# Tuning a minibinder against a DUF2796 domain-containing protein

The target is a DUF2796 domain-containing protein from Gammaproteobacteria: MFKLSFLSLLLVSSFASAEEARRADAHVHGLNNLSMVISQNQVAISYEMPIVQLFDEHDNHDEHEGHDEMVVSNDLLAEFQNYLQLFAFPKDAECALVSFESGLHAVSTEGGHKDVELSYEFSCNEPSQLKSITINAFNRFSELETLNFEAVINNKALTKSLKSGVDKVIF

The starting design is a 67-residue minibinder: QMTLEEARKAYMQIFVQILRQDYGGDDDDDFDYEFELELARRLRGGLSPRQRRRMRRIYRQLERLQQ

The two are predicted to dock like this:
Amino acid sequence: MFKLSFLSLLLVSSFASAEEARRADAHVHGLNNLSMVISQNQVAISYEMPIVQLFDEHDNHDEHEGHDEMVVSNDLLAEFQNYLQLFAFPKDAECALVSFESGLHAVSTEGGHKDVELSYEFSCNEPSQLKSITINAFNRFSELETLNFEAVINNKALTKSLKSGVDKVIF
Amino acid sequence: QMTLEEARKAYMQIFVQILRQDYGGDDDDDFDYEFELELARRLRGGLSPRQRRRMRRIYRQLERLQQ
């Protein structure tokens, strides 16, 4: 009964409809994104930020040292295996990191902007205790203004636009 | 174990909610959720490049955990 590519068709349809009209809107300062899916005891999180945010502490080495910023950023990206800089789960949920990946993406052909994407997978022993997520990212990035949050939690969708001062999302 | 049908429903719910964020909702809300879903379907209001990336990420995560 399920159309084989129904989920893909929805995605393609969304791209086709919006692609042309929104091409000029490429980047927003102080905006990160956290996407989460929880299914039973498994959690997948993707955290996205503009690459310039990692140089935000006014330590901007604009290709003066290590003219290949991708090479230098790999060590910096590896630091985020410690996800507690960005978020935490309730201790009673007993979540453990299963995998971590980091990478850079060209955002669009407009202006050549790049985003950092951090991908995490967790397994939680007590998923019934997974009723919130603590947000630490505003402490990590002093210039972060907004964290867009979207999640699917056991079939329930939740989206929020989080501002500085928010330290927890309850679900 | 999320089924394909459940993943599809969740994807559409995220789509509607992202459009609603631009629409001006403060919190959740006064809006009838079924109305918002129907409205989003009718409008097919374009997503910005950033909104499209959000939908793509959720799609990948749903795909990963749907099995």

The site consists mostly of the target's β-strands. The binder's third helix lies across a nonpolar patch around target V37, A44 and V152, flanked by the acidic E48, E117, E121 and E150. Its first helix meets target A157 and T159 and, at the outset, some greasy residues near the target's N-terminus.

All structures and effects here come from computer prediction, and none has been confirmed by experiment. Each candidate is built on the best design so far, the current lead, and compared with it.

## 1. Position 54

Changing R to K at position 54, in the third helix, is predicted to impair binding severely. Binder R54 forms a salt bridge with target E150, hydrogen-bonds to N33 and rests against N148. With lysine, no reliable complex emerges. The charge is the same, so the site probably depends on arginine's reach and its flat tip, which can serve several partners at once.

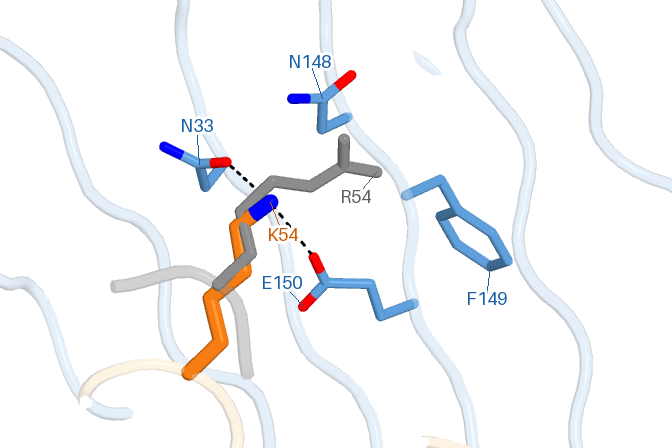
R to K at position 54 near target N33, N148 and E150, with the old side chain gray, the new one orange and target residues blue. These views use one predicted model apiece and draw its polar contacts as dashes; a bond that most other predictions lack is treated as absent in the text.

## 2. Positions 5, 14 and 54

This candidate combines E to K at position 5, I to M at position 14 and R to K at position 54, and is predicted to bind far more weakly. In the first helix, binder E5 has no lasting contact, while I14 sits against target V152, A157 and T159. The variant's placement is uncertain. Lysine 54 did this much damage alone, so we learn little about the other two substitutions.

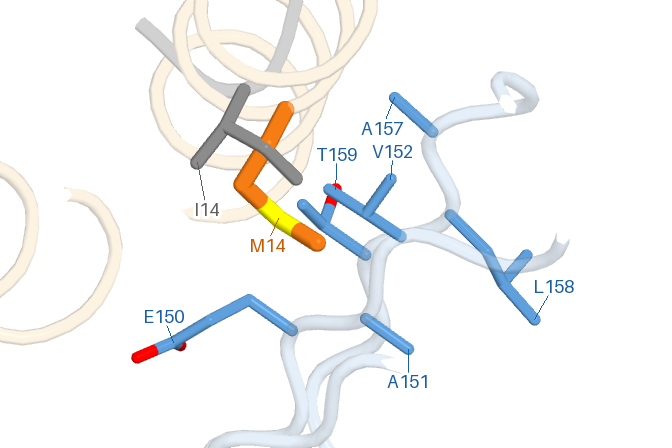
I to M at position 14, overlaid on the earlier pose beside target V152, A157 and T159.

## 3. Positions 44 and 62

Together, R to T at position 44 and L to M at position 62 are predicted to be strongly deleterious. Binder R44 is a loop residue with no regular partner, whereas L62 nestles against target V37 and V152. No dependable pose remains. Flexible methionine may fill that spot less well than branched leucine, though the loop change could also matter.

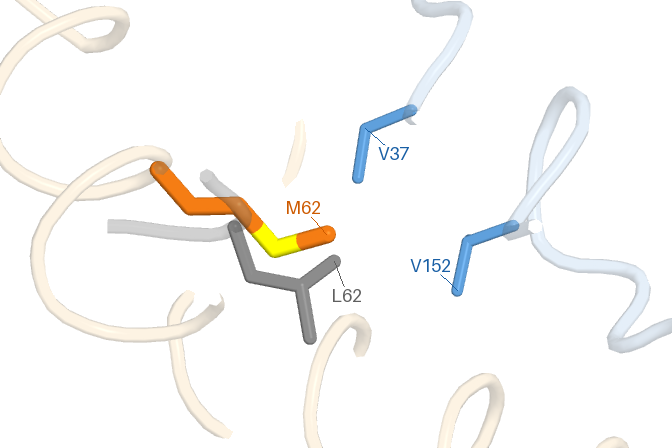
L to M at position 62, overlaid on the earlier pose with target V37 and V152.

## 4. Position 14

Substituting I to V at position 14 is predicted to improve binding. Where isoleucine met target V152, A157 and T159, valine leans mainly on A157, and the binder shifts. Binder R57 gains a hydrogen bond to target S35 and the backbone of R50 gains one to D25, while Q13 loses its bond to the A157 backbone. A smaller side chain may let the helices settle more comfortably. This becomes the current lead.

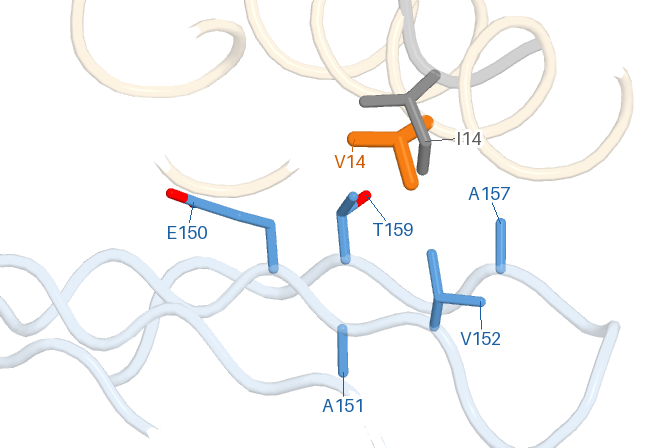
I to V at position 14 near target V152, A157 and T159, with the old binder overlaid on the new pose.

## 5. Position 42

With R to E at position 42, in the second helix, the design is predicted to bind more weakly. The arginine only grazes target A21, and glutamate finds no partner. Elsewhere, binder R57 loses its bond to target S35, although R50 gains salt bridges to E48 and D115. Added negative charge may be unwelcome near this acidic surface, but the local contacts give no clear answer.

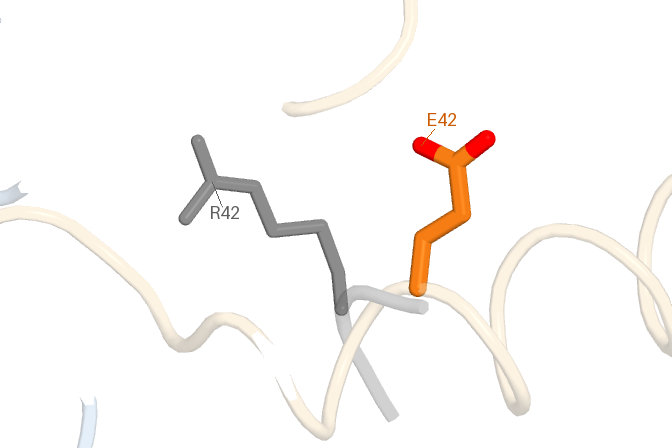
R to E at position 42, with the old binder overlaid on the new pose and no target residue close enough to draw.

## 6. Positions 1 and 65

Pairing Q to S at position 1 with L to F at position 65 is predicted to be beneficial. Binder Q1 only brushed target Q40, while S1 makes a backbone hydrogen bond to S39. F65, near the end of the third helix, covers the same target residues as leucine (V37, S39, Q42, V43 and A44), perhaps more fully with its broad ring. The pose shifts, and binder Q13 regains its bond to target A157. Either substitution could be responsible, and both pass into the current lead.

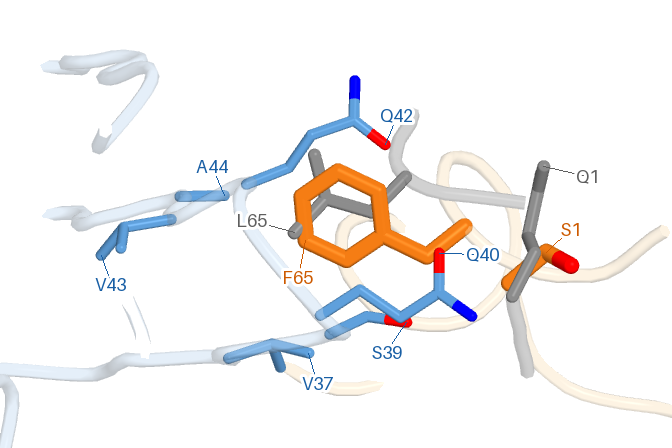
L to F at position 65 and Q to S at position 1, with target V37, S39, Q40, Q42, V43 and A44.

## 7. Positions 49, 57 and 61

Three changes in the third helix, P to L at position 49, R to L at position 57 and Q to R at position 61, are predicted to impair binding heavily. Binder P49 has no stable contact, but R57 pairs with target E48, and Q61 hydrogen-bonds to S35 and S46 while lying over V37 and A44. The variant cannot be placed with confidence. Removing a salt bridge and pushing a charge onto the nonpolar patch are both plausible causes.

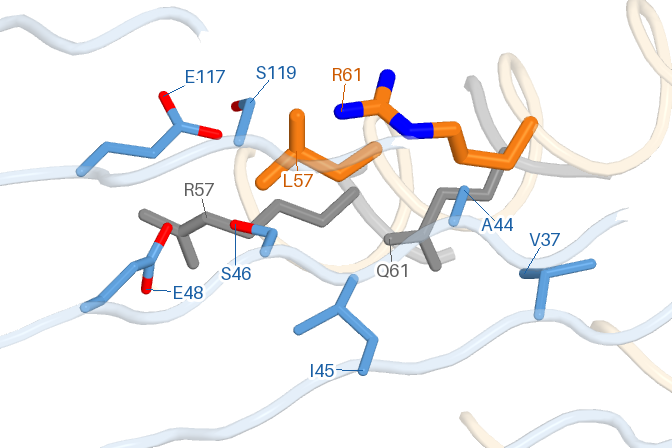
Q to R at position 61 and R to L at position 57, near target V37, A44, S46 and E48.

## 8. Position 46

Changing G to Y at position 46 is predicted to weaken binding. Neither residue holds a contact with the target, so the interface does not explain the result. Glycine permits backbone angles that other residues resist, and this binder loop may need them to position the third helix.

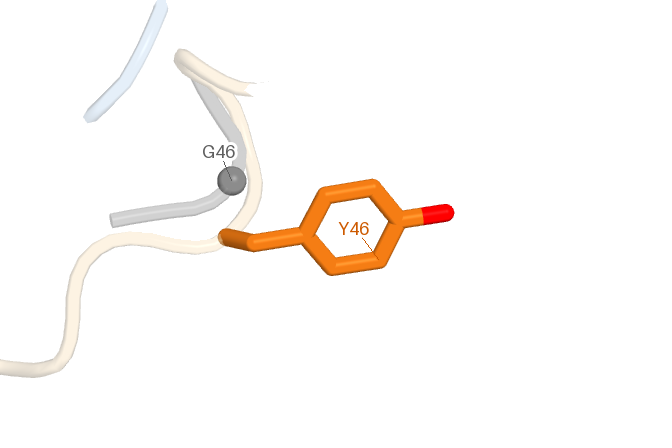
G to Y at position 46, with the old binder overlaid on the new pose and no target residue within drawing range.

## 9. Position 6

The substitution E to F at position 6 is predicted to be highly deleterious. Binder E6, early in the first helix, rests against N155 in a target loop. With phenylalanine, the complex is no longer well defined. A bulky ring may suit this polar edge poorly, though so modest a contact hardly accounts for the size of the loss.

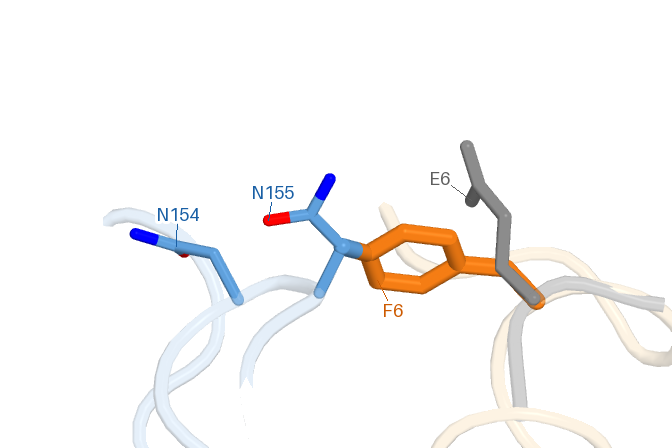
E to F at position 6 beside target N154 and N155.

## 10. Positions 13 and 18

A candidate carrying Q to V at position 13 and I to N at position 18 is predicted to bind much more weakly. Binder Q13 hydrogen-bonds to the backbone of target A157, and I18 just reaches T159. No convincing pose survives. Valine's side chain cannot make that bond, and both new residues are poorer helix formers, so the first helix itself may suffer.

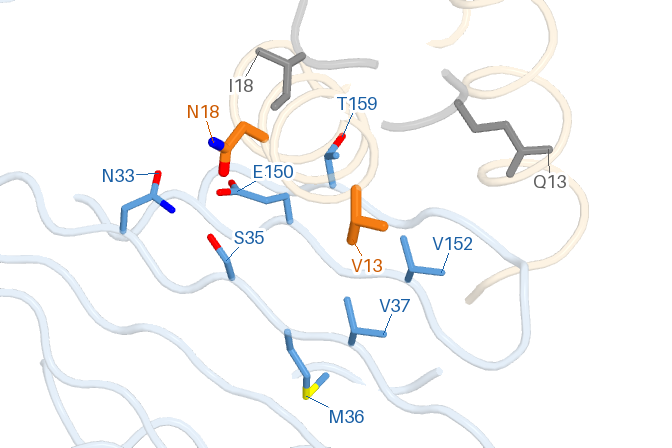
Q to V at position 13 and I to N at position 18, overlaid on the earlier pose, with target V37, E150, V152 and T159.

## 11. Position 50

Replacing R with N at position 50 is predicted to be neutral. Early in the third helix, the arginine forms a salt bridge with target D25 and lies against L31, whereas asparagine only skims N33, E48 and N148. Small gains elsewhere, including a hydrogen bond from binder Q21 to target T159, may compensate. This salt bridge appears dispensable, but the current lead keeps R50.

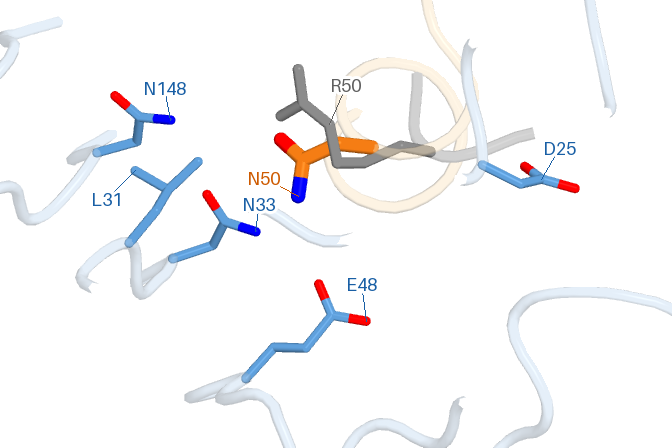
R to N at position 50 among target D25, L31, N33, E48 and N148.

## 12. Positions 15, 61 and 64

Combining F to L at position 15, Q to L at position 61 and R to K at position 64 is predicted to improve binding. Binder position 15 has no steady contact either way, and K64 preserves the salt bridge to target E121. L61 gives up glutamine's hydrogen bonds but lies across target S35, M36, V37, A44, I45 and S46. Nearby, binder I58 now meets target V152, while R54 loses its bond to N33.

Better nonpolar packing is an appealing explanation, although no candidate tests leucine 61 alone. All three substitutions join the current lead.

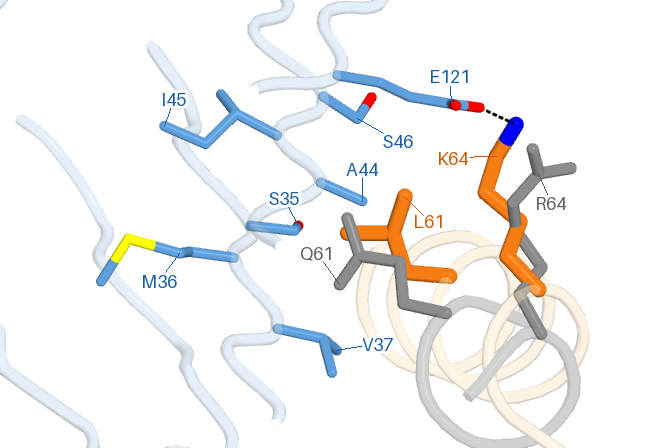
Q to L at position 61 and R to K at position 64, with target S35, V37, A44, S46 and E121.

## 13. Position 17

Exchanging Q for L at position 17 is predicted to leave binding about the same. From the first helix, Q17 hydrogen-bonds to the backbone of target A157 and T159 and to the T159 side chain. Leucine instead lies along A157, L158 and T159, so nonpolar contact seems to make up for the lost bonds. The current lead retains glutamine.

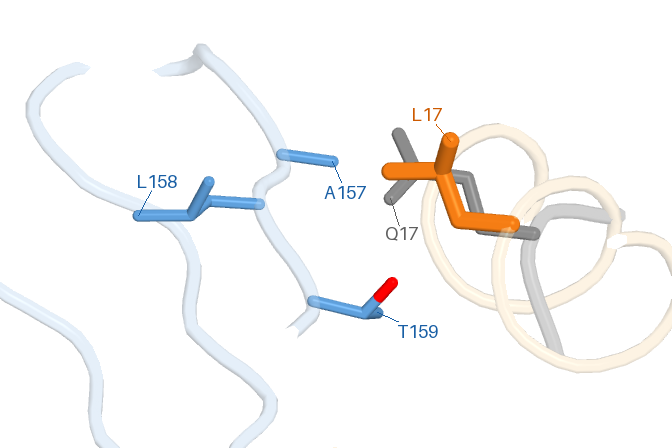
Q to L at position 17 along target A157, L158 and T159.

## 14. Positions 14, 39 and 47

Taken together, V to L at position 14, L to F at position 39 and L to D at position 47 are predicted to impair binding greatly. Binder L14 presses on target E150, V152 and A157, which valine touches only lightly. The pose moves, and binder Q13 and I58 lose their contacts with target A157 and V152, respectively. Crowding at 14 would fit the earlier benefit of valine. Positions 39 and 47 make no lasting target contact, but changing them could disturb the binder's fold.

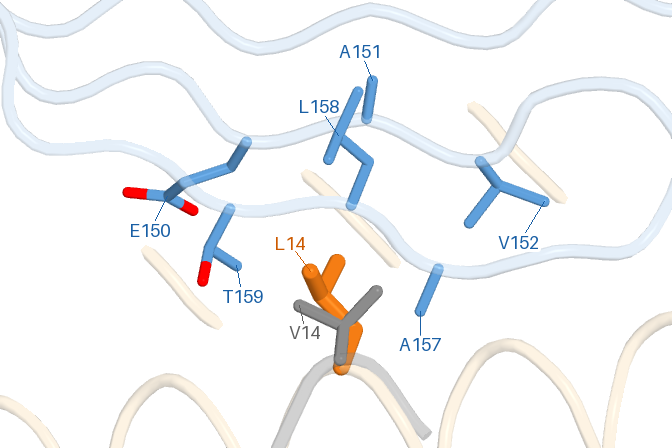
V to L at position 14 near target E150, V152 and A157.

## 15. Positions 6, 53 and 62

With E to Q at position 6, R to L at position 53 and L to F at position 62, the binder is predicted to bind far more weakly. Q6 still meets target N155, and L53 loses only a glancing contact with V107. F62 occupies leucine's place against target V37 and V152, but the pose shifts and binder I58 leaves V152. The ring may be too large here, though its effect is not isolated.

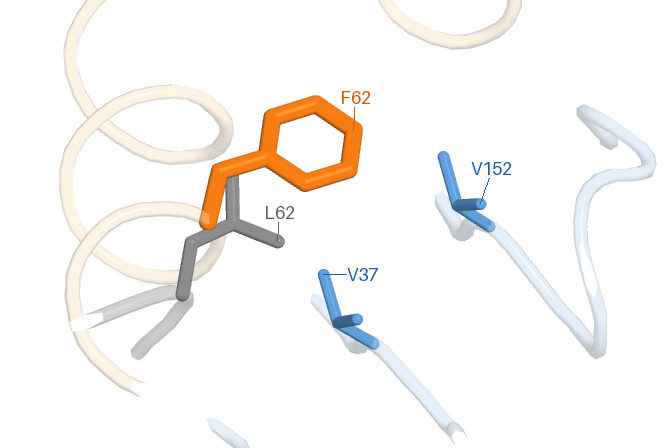
L to F at position 62 against target V37 and V152.

## 16. Positions 58, 64 and 65

The set of I to K at position 58, K to R at position 64 and F to D at position 65 is predicted to be severely deleterious, and it yields no trustworthy pose. Binder I58 had rested on target E150 and V152, and F65 had covered the patch around V37 and A44. Placing charges at these packing positions is the likely problem, since arginine 64 paired with target E121 in earlier leads.

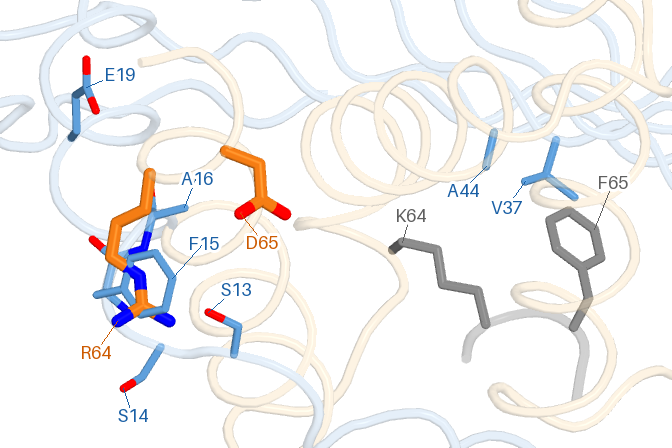
F to D at position 65 and K to R at position 64, overlaid on the earlier pose, with target residues including V37 and A44.

## 17. Positions 8, 13 and 54

Introducing R to I at position 8, Q to Y at position 13 and R to E at position 54 is predicted to impair binding sharply, leaving the pose unresolved. Binder R8 makes only faint contact with target F6, but Q13 bonds to the A157 backbone and R54 pairs with E150. Glutamate 54 would turn that attraction into repulsion, a likely contributor given that even lysine was poorly tolerated.

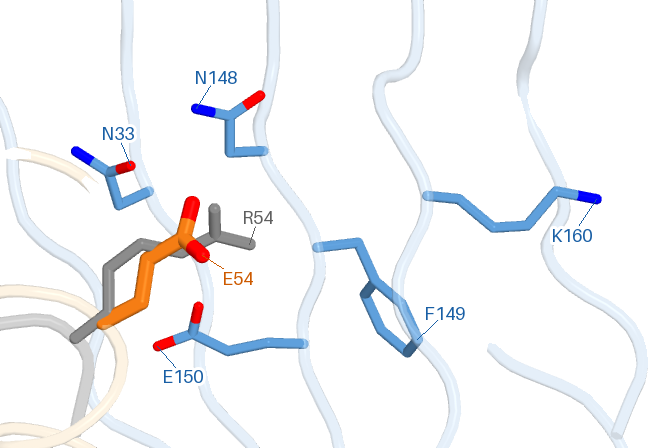
R to E at position 54 near target N33, N148, E150 and K160.

## What this target wants

The best design overall is candidate 12: SMTLEEARKAYMQVLVQILRQDYGGDDDDDFDYEFELELARRLRGGLSPRQRRRMRRIYRLLEKFQQ

It carries S1, V14, L15, L61, K64 and F65. It is predicted to bind far more tightly than the starting design, with a confidently modelled interface.

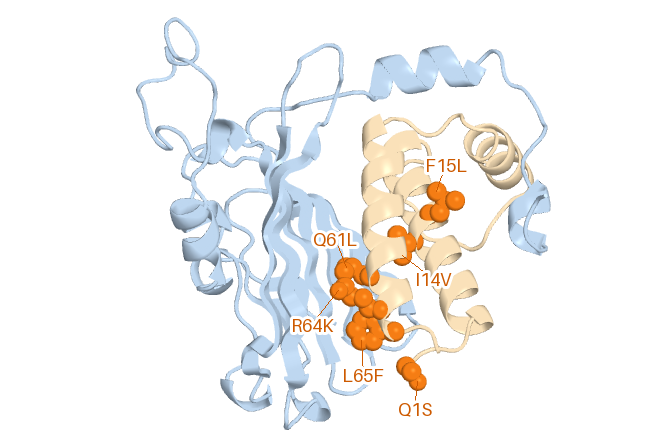
The final complex, with the target pale blue, the binder pale orange and side chains that differ from the start as orange spheres.

The predictions favor a third helix with a nonpolar center and positively charged flanks. Binder I58, L61, L62 and F65 cover the target's patch around V37, A44 and V152. Around them, binder R54, R57, R60 and K64 pair with target E150, E48, E117 and E121, respectively. Position 54 specifically prefers arginine, while 64 accommodates either arginine or lysine and 50 can do without a charge.

On the binder's first helix, the predictions favor a small valine at 14, glutamate over phenylalanine at 6, and either glutamine or leucine at 17. Q13, which bonds to the target's backbone, also looks worth keeping.

Single substitutions argue against glutamate at binder position 42 and tyrosine in place of the loop's G46. More tentatively, because the evidence comes from combined changes, the predictions disfavor charges at 58, 61 and 65 and bulkier residues at 14 and 62.